# Side-chain edits in a minibinder against a Peronosporaceae metallo-beta-lactamase domain

The site on this metallo-beta-lactamase domain-containing protein from Peronosporaceae mixes nonpolar side chains, charged groups and polar backbone. A binder that covers it must compensate for the water it strips from each polar group.

Target sequence: MAFLGYELNRYVVEEYTFPGKLNVDALRERGLPPGPNYRKLKLGESVELPNGEILHASEVIGPKARGRKVAILGDTADSSRMYDIAQNCDVLVHEATLSHRMFKQAVHRGHSTARMAGHAAKKMNATLLALTHFSHRFRHWSADFNAFTTLHLALEAQESFGRRAVVPASDFLRIPIPRPPHE

Starting 68-residue binder: MLILDLFQEKKRIVLYLEDDDGEKSYLVIDLREKEVIAYDSNGEPIGKGKKPELDFPNFKVYADEDDQ

Predicted complex (target, then binder):
Amino acid sequence: MAFLGYELNRYVVEEYTFPGKLNVDALRERGLPPGPNYRKLKLGESVELPNGEILHASEVIGPKARGRKVAILGDTADSSRMYDIAQNCDVLVHEATLSHRMFKQAVHRGHSTARMAGHAAKKMNATLLALTHFSHRFRHWSADFNAFTTLHLALEAQESFGRRAVVPASDFLRIPIPRPPHE
Amino acid sequence: MLILDLFQEKKRIVLYLEDDDGEKSYLVIDLREKEVIAYDSNGEPIGKGKKPELDFPNFKVYADEDDQ
Repeated sequence: MAFLGYELNRYVVEEYTFPGKLNVDALRERGLPPGPNYRKLKLGESVELPNGEILHASEVIGPKARGRKVAILGDTADSSRMYDIAQNCDVLVHEATLSHRMFKQAVHRGHSTARMAGHAAKKMNATLLALTHFSHRFRHWSADFNAFTTLHLALEAQESFGRRAVVPASDFLRIPIPRPPHE
Repeated sequence: MLILDLFQEKKRIVLYLEDDDGEKSYLVIDLREKEVIAYDSNGEPIGKGKKPELDFPNFKVYADEDDQ
């Protein structure tokens, strides 16, 4: 078996940060007419006002708005290499093949338990964790309380994540991600 | 608006994105073929690639190599 211990299907998708907007009303109040100096300010340069004062771009550029971020981690027994690049993701999609009672089996096969997925979500400071890639022994629903279900995996991940924002994915799952509030 | 659609059996993820001008695009990540394709508002492809890192007009995609 030529296994290298890692899966190739790990991705982070990130929107570009939206630049701050130039406060044209503030510029007009400071006596700076539209012209080449507005362009300098948009580029971050300082300009000299008619009264000799130096106007710094930070005085008239509003706050930036962060881009949204999604981390998608397929089969993995150790997602720690992704912690930095996936930091503060809005959604983490992470495999959770087995429960942690089966930790040695999961890691030996290059997979994660639900506890490991929750731990990764905590380390990444994710807003929502979506669990995928369940072993076929975990049903989505059962009236038999002794049966393994994906809800059990979700609850296990909630414990290590420290947040209730865990969803076990069905065959199809849609997750809307709202715009960040800092615009 | 950003929407993530997860298709477990197909091993596919679709991200629907909207820029500041209201122009829609979407990104399809095929975990089986390890390919990423971006589409414009008319459904025409505007970029594709296999890992590694890819840049698109409104977003970027990073991928991790198996030897890390």

All structures and outcomes here are computed rather than measured, and real binding may differ. Each trial edits the current lead, the best design so far.

## The first and last binder strands and their loops

Trial 1. Swapped into the starting design, D5E, Q8L and E65P boost predicted binding. Binder E5 keeps the salt bridge to target R174. Binder L8 trades glutamine's hydrogen bonds to the backbone of target H133, A169 and S170 for packing against T132, A169 and S170, while binder P65 gives up a hydrogen bond to target R81. The new packing may outweigh these losses, although no edit is isolated. All three are carried forward.

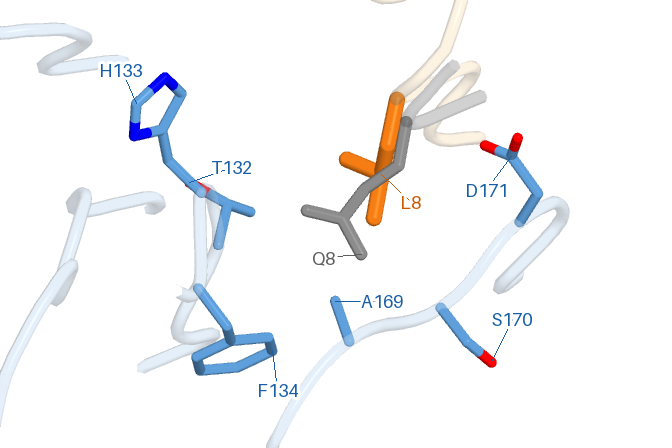
Binder Q8L, with the old side chain gray, the new one orange and target residues, including T132, A169 and S170, blue. Throughout, dashed lines are the polar contacts of just the one model drawn; the text counts only contacts that most of the models share.

Trial 2. For N58D, K60D and D64E, predicted affinity is down. Binder D58 and D60 make backbone hydrogen bonds to target Y16 and E14, respectively. Binder E64 keeps the salt bridge to target R81 but loses that to R10, and binder D55 loses its hydrogen bond to target Y16. Added carboxylates may be unwelcome near target E14 and E15.

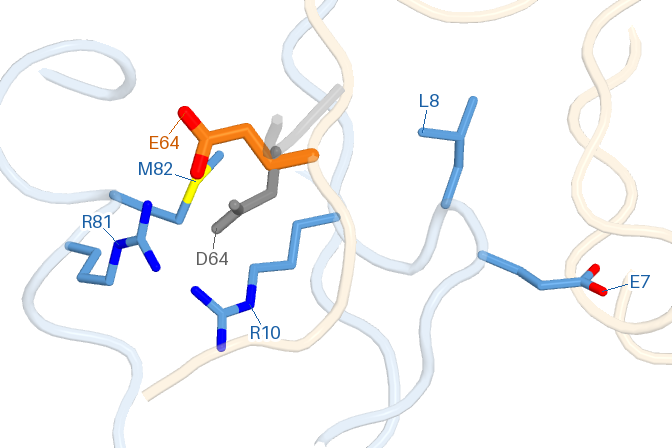
Binder D64E with target R10, R81 and M82.

Trial 3. Relative to the current lead, E5P, L15Y and I29Q are predicted to strongly disfavor complex formation. The original residues contact target R174, V13 and Y11, respectively, but the variant cannot be placed reliably, so its contacts are unknown. Proline may distort the first strand, or the more polar tyrosine and glutamine may spoil nonpolar packing.

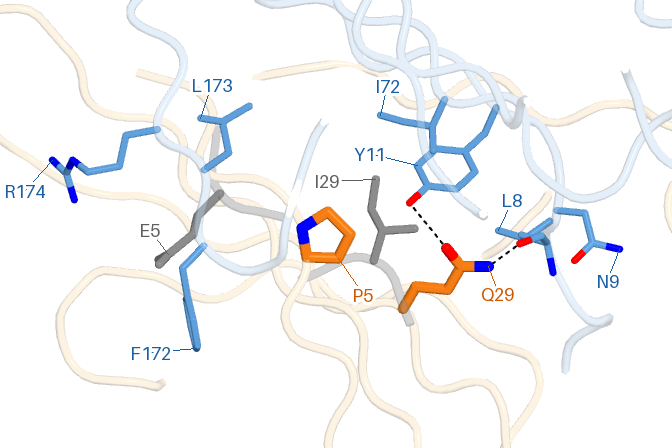
Binder I29Q and E5P with target Y11, I72, F172 and R174.

Trial 4. After K11P, D20G and F56Y, the modelled binder holds the target more loosely than the current lead does. Binder G20 cannot keep aspartate's salt bridge to target R179, Y56 loses a backbone hydrogen bond to target Y16, and P11 drops a marginal contact with target D75. Both the lost polar contacts and the altered backbone flexibility could contribute.

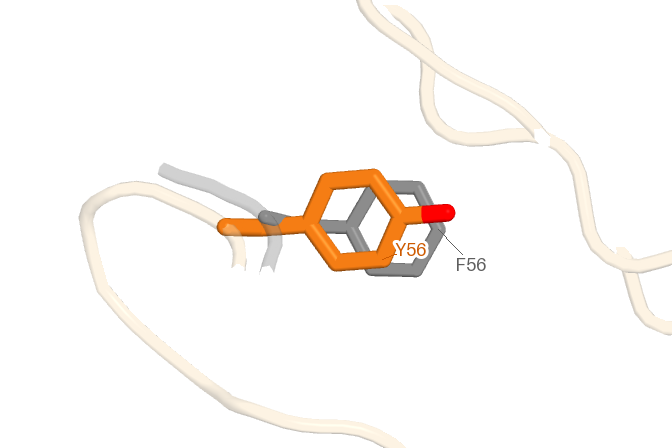
Binder F56Y, with no target residue near enough to be drawn.

Trial 5. Introduced into the current lead, F7Y, D55L and D66R do not appreciably alter predicted binding. Binder Y7 rests on target F172 as phenylalanine does, and L55 loses the hydrogen bond to target Y16, suggesting that this bond is dispensable. Binder position 66 exchanges one like-charged neighbor, target E7, for another, R10. The edits are not kept.

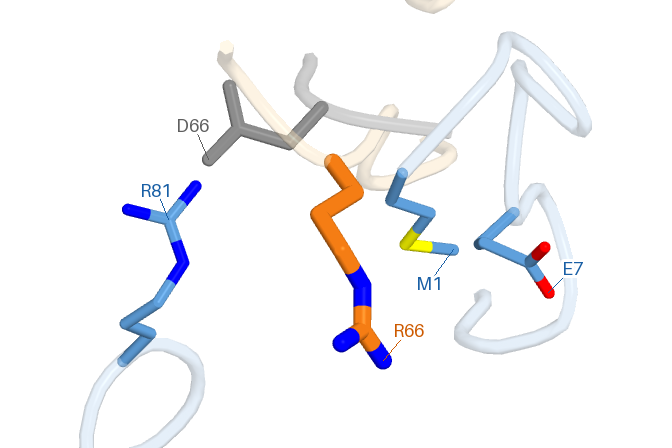
Binder D66R with target M1, E7 and R81.

Trial 6. With F59L, V61M and D64N, computed affinity falls. Binder L59 still packs against target V13 and E15 but loses its backbone hydrogen bond to Y16, while binder M61 reaches target Y11 as well as V13. Neutral binder N64 keeps backbone pairing with target R10 but loses the salt bridges to R10 and R81 and the packing against M82. These losses cannot be weighed separately.

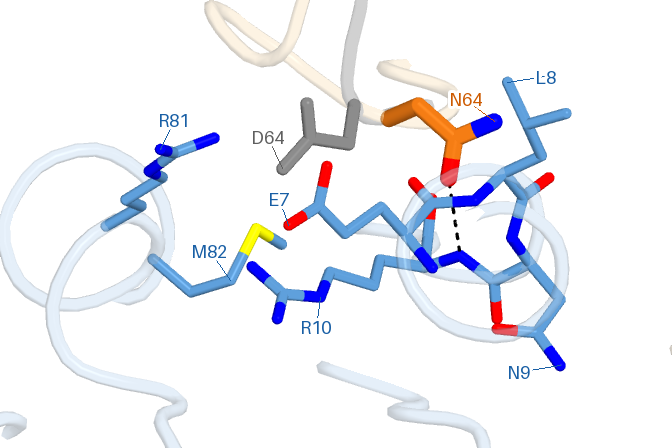
Binder D64N with target R10, R81 and M82.

## The surfaces around target V93 and Y11

Trial 7. Compared with the current lead, L2M, L6Y and Y16W seem to disfavor the modelled complex. Binder M2 adds contact with target E15, and W16 only grazes target R174, like the tyrosine before it. Binder Y6 keeps backbone pairing with target L173 but packs against T132, A169 and S170 instead of V93. Binder L4 also leaves target V70 and V91, suggesting that the ring unsettles the strand.

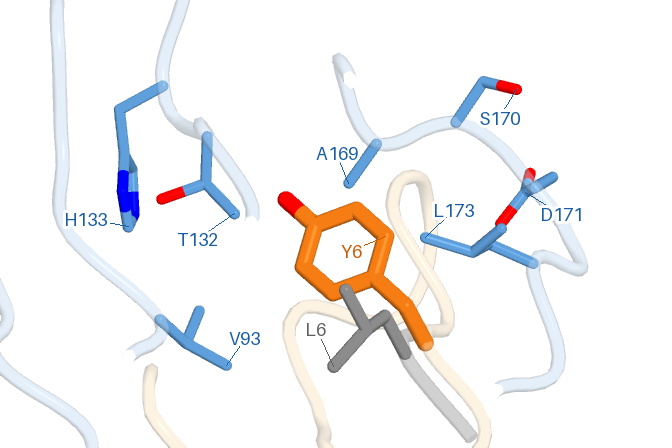
Binder L6Y with target V93, T132, A169 and S170.

Trial 8. After F7A, L31H and V36R, the binder is expected to grip less tightly than the current lead. Binder A7 still touches target F172, with less surface to offer. Binder H31 gains hydrogen bonds to target L8 and Y11, whereas binder R36 leaves target Y11 for a hydrogen bond to target Y6. The new polar contacts apparently fail to repay the lost nonpolar packing.

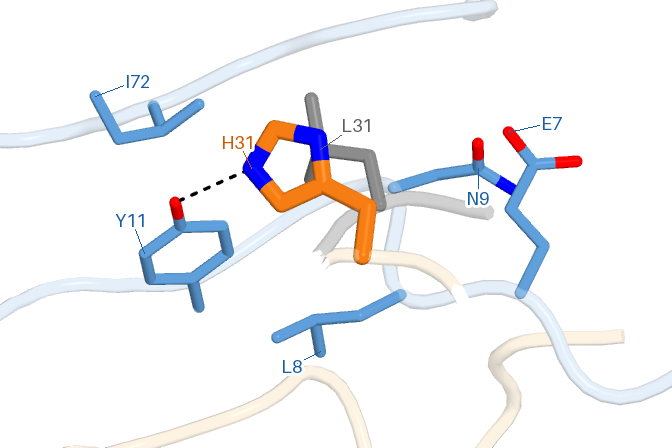
Binder L31H with target L8, Y11 and I72.

Trial 9. Placed in the current lead, L4R, L6W and K60R severely impair predicted binding. Binder R4 loses leucine's packing against target V70, V91 and I175, along with backbone pairing to I175, and lies near the like charge of target R174. Bulky binder W6 touches a broader patch, including target V93, T132 and I175, while R60 preserves lysine's contacts. Binder M1 replaces L2 opposite target I177, so charge and bulk plausibly push this end of the strand out of register.

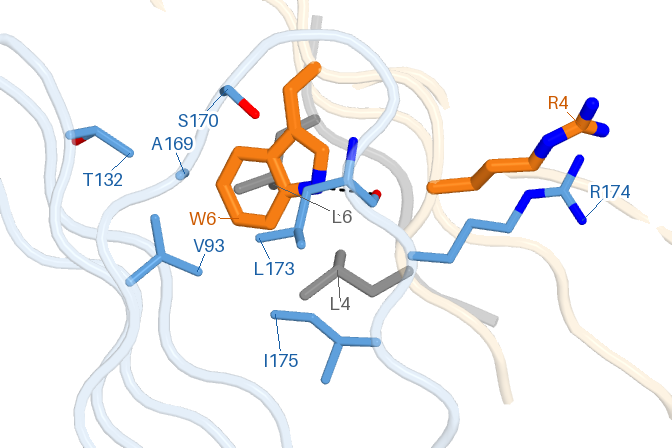
Binder L6W and L4R with target V93, T132, R174 and I175.

Trial 10. For L6R, F7L and P57A, predicted affinity is sharply down. Binder R6 abandons target V93 and backbone pairing with L173 to lie against F172, while binder L7 moves from target F172 to T132. Binder A57, like proline, only brushes target Y16. The first strand may rearrange to avoid burying arginine, which would also explain why binder L4 loses target V70 and V91.

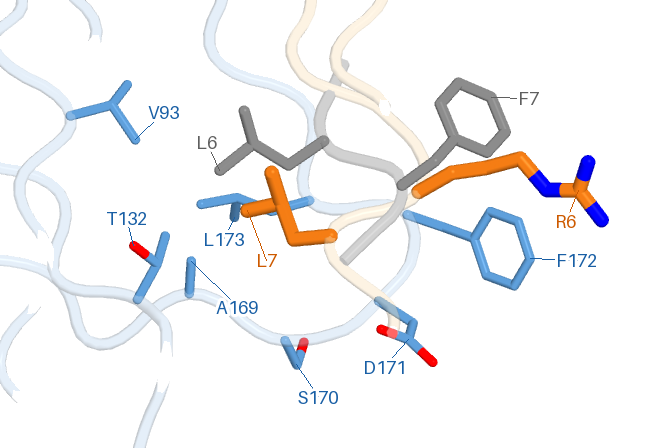
Binder L6R and F7L with target V93, T132, F172 and L173.

## The target segment from L8 to Y16

Trial 11. Relative to the current lead, K34S, D64R and D67N are predicted to favor complex formation. Binder S34 keeps its packing against target L8 and adds a hydrogen bond to that residue's backbone. Binder R64 forfeits the salt bridges to target R10 and R81, but retains packing against M82 and pairs with the backbone of N9 as well as R10. Binder N67 loses a glancing contact with target R10.

Unedited binder D66 now hydrogen-bonds to target N9 and R10 and forms a salt bridge with R10. An acid at binder position 64 thus appears unnecessary, perhaps because D66 compensates. Pairing with target N9 is not a sufficient explanation, since binder E64 also achieves it in trial 2. All three edits are carried forward.

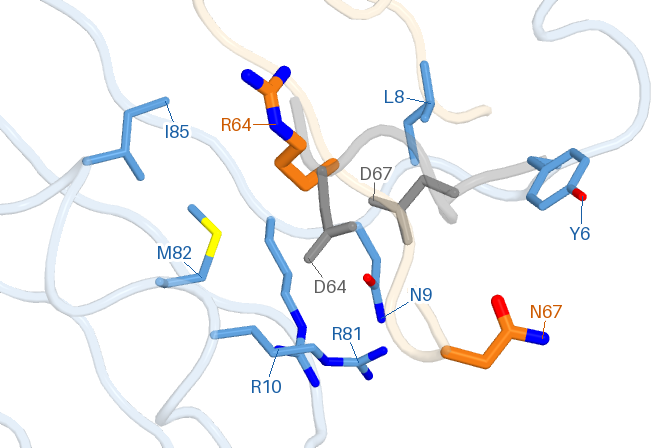
Binder D64R and D67N with target N9, R10, R81 and M82.

Trial 12. After E9D, V36Y and V61Y, the modelled binder holds on far more loosely than the current lead does. Binder D9 keeps the backbone hydrogen bond to target D171. Binder Y36 largely loses valine's contact with target Y11, while Y61 spreads from target V13 onto Y11. Binder F56 and F59 lose their hydrogen bonds to target Y16, suggesting that the rings crowd a surface suited to valine.

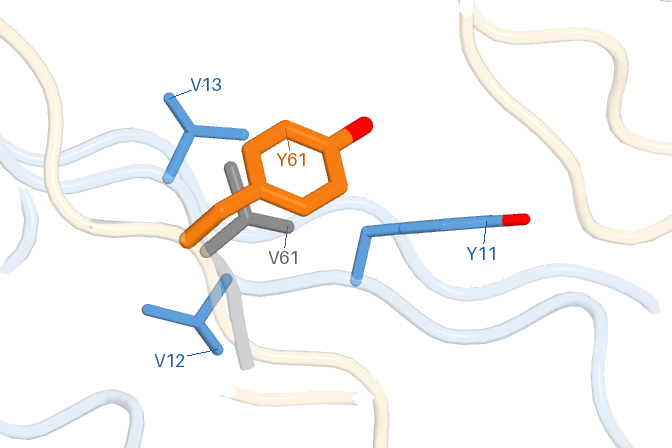
Binder V61Y with target Y11, V12 and V13.

Trial 13. Swapped into the current lead, E35R, F59S and K60L weaken predicted binding. Binder position 35 stays at the fringe of target Y11. Binder S59 loses packing against target V13 and E15 and the hydrogen bond to Y16, and binder L60 no longer pairs with target E14. Removing the aromatic ring may loosen this part of the strand.

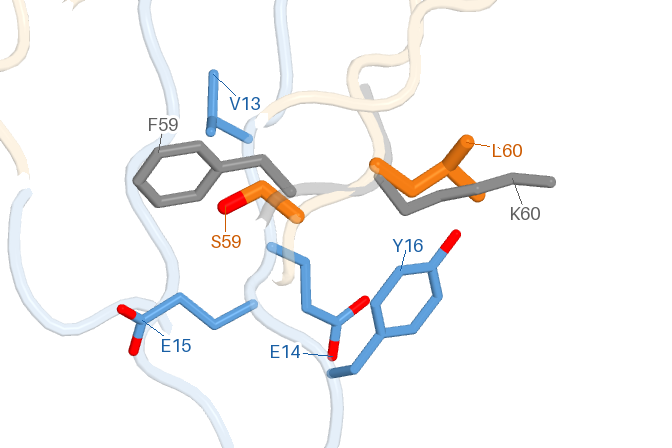
Binder K60L and F59S with target V13, E14, E15 and Y16.

## Target L173 and the loop around target L8

Trial 14. With L6I, S34K and N58F, computed affinity is essentially flat. Binder I6 loses backbone pairing with target F172, keeps it with L173, and packs against V93, T132 and A169, consistent with room for an aliphatic group of leucine's size. Binder K34 exchanges its contacts with target L8 for packing against E7 and N9 and a salt bridge to E7. Binder F58 keeps the backbone bond to target Y16. The current lead stands.

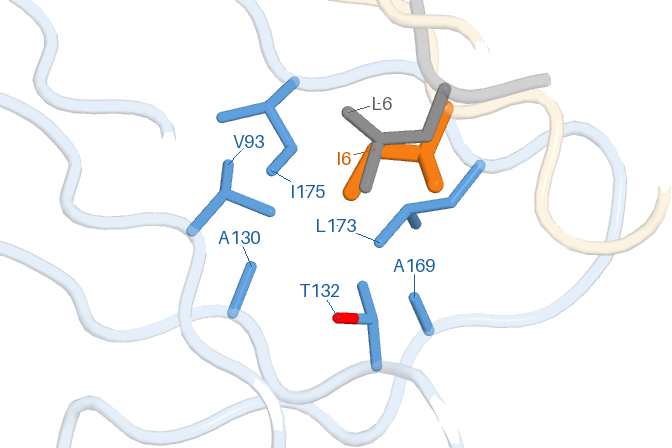
Binder L6I with target V93, T132, A169 and L173.

Trial 15. Against the current lead, E5P, A63R and D66S appear to strongly disfavor the predicted complex. Binder P5 touches target L173 in place of F172 and R174. Binder R63 stays on target Y11 but trades L8 for N9, and binder S66 pairs with target L8 instead of bonding to N9, R10 and T76. The binder shifts, and its L2 loses target R68 and I177. As in trial 3, proline's poor fit to a strand is a plausible but unisolated cause.

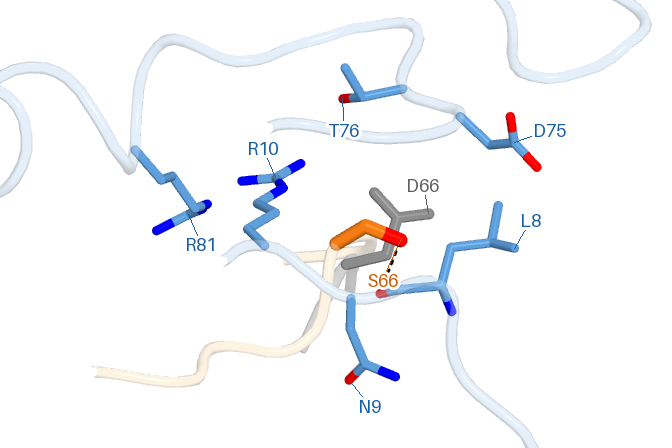
Binder D66S with target L8, N9, R10 and T76.

## What the target wants from a binder

The best design comes from trial 11 and carries D5E, Q8L, K34S, D64R, E65P and D67N. It is predicted to bind far better than the starting design, with a confidently modelled interface.

Final sequence: MLILELFLEKKRIVLYLEDDDGEKSYLVIDLRESEVIAYDSNGEPIGKGKKPELDFPNFKVYARPDNQ

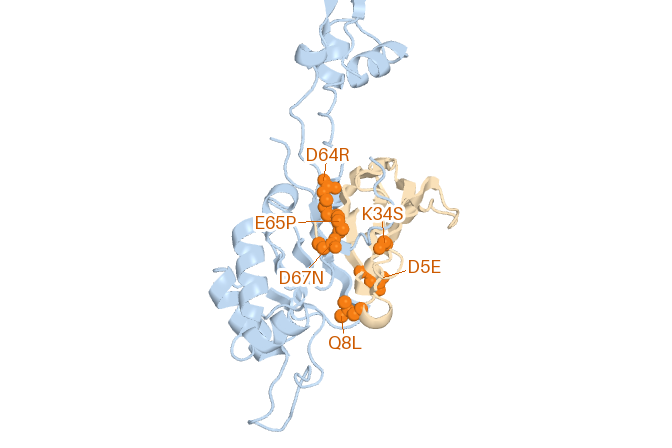
The final complex, with the target pale blue, the binder pale orange and side chains that differ from the start as orange spheres.

The predictions favor backbone pairing along two target segments: binder residues 2 to 6 against target F172 to I177, and binder residues 58 to 64 against target N9 to Y16. Side-chain preferences are inferences, since the edits come in groups.

Along the first segment, the favored binder has leucine at 4, leucine or isoleucine at 6, an acid at 5 facing target R174, and an aromatic ring at 7 on target F172. Leucine suits binder position 8, and binder D20 supplies a salt bridge to target R179.

Along the second, the predictions favor compact valines at binder positions 36 and 61 and nonpolar residues at 29, 31 and 59, covering target Y11 and V13. Binder position 34 accepts serine or lysine, and 64 accepts arginine in a design where D66 engages target R10.

The predictions argue against proline at binder position 5, arginine at 4 or 6, large rings at 6, 36 or 61, and exchanging nonpolar packing for polar side chains. Extra contacts from a larger residue are a poor guide when its neighbors lose theirs.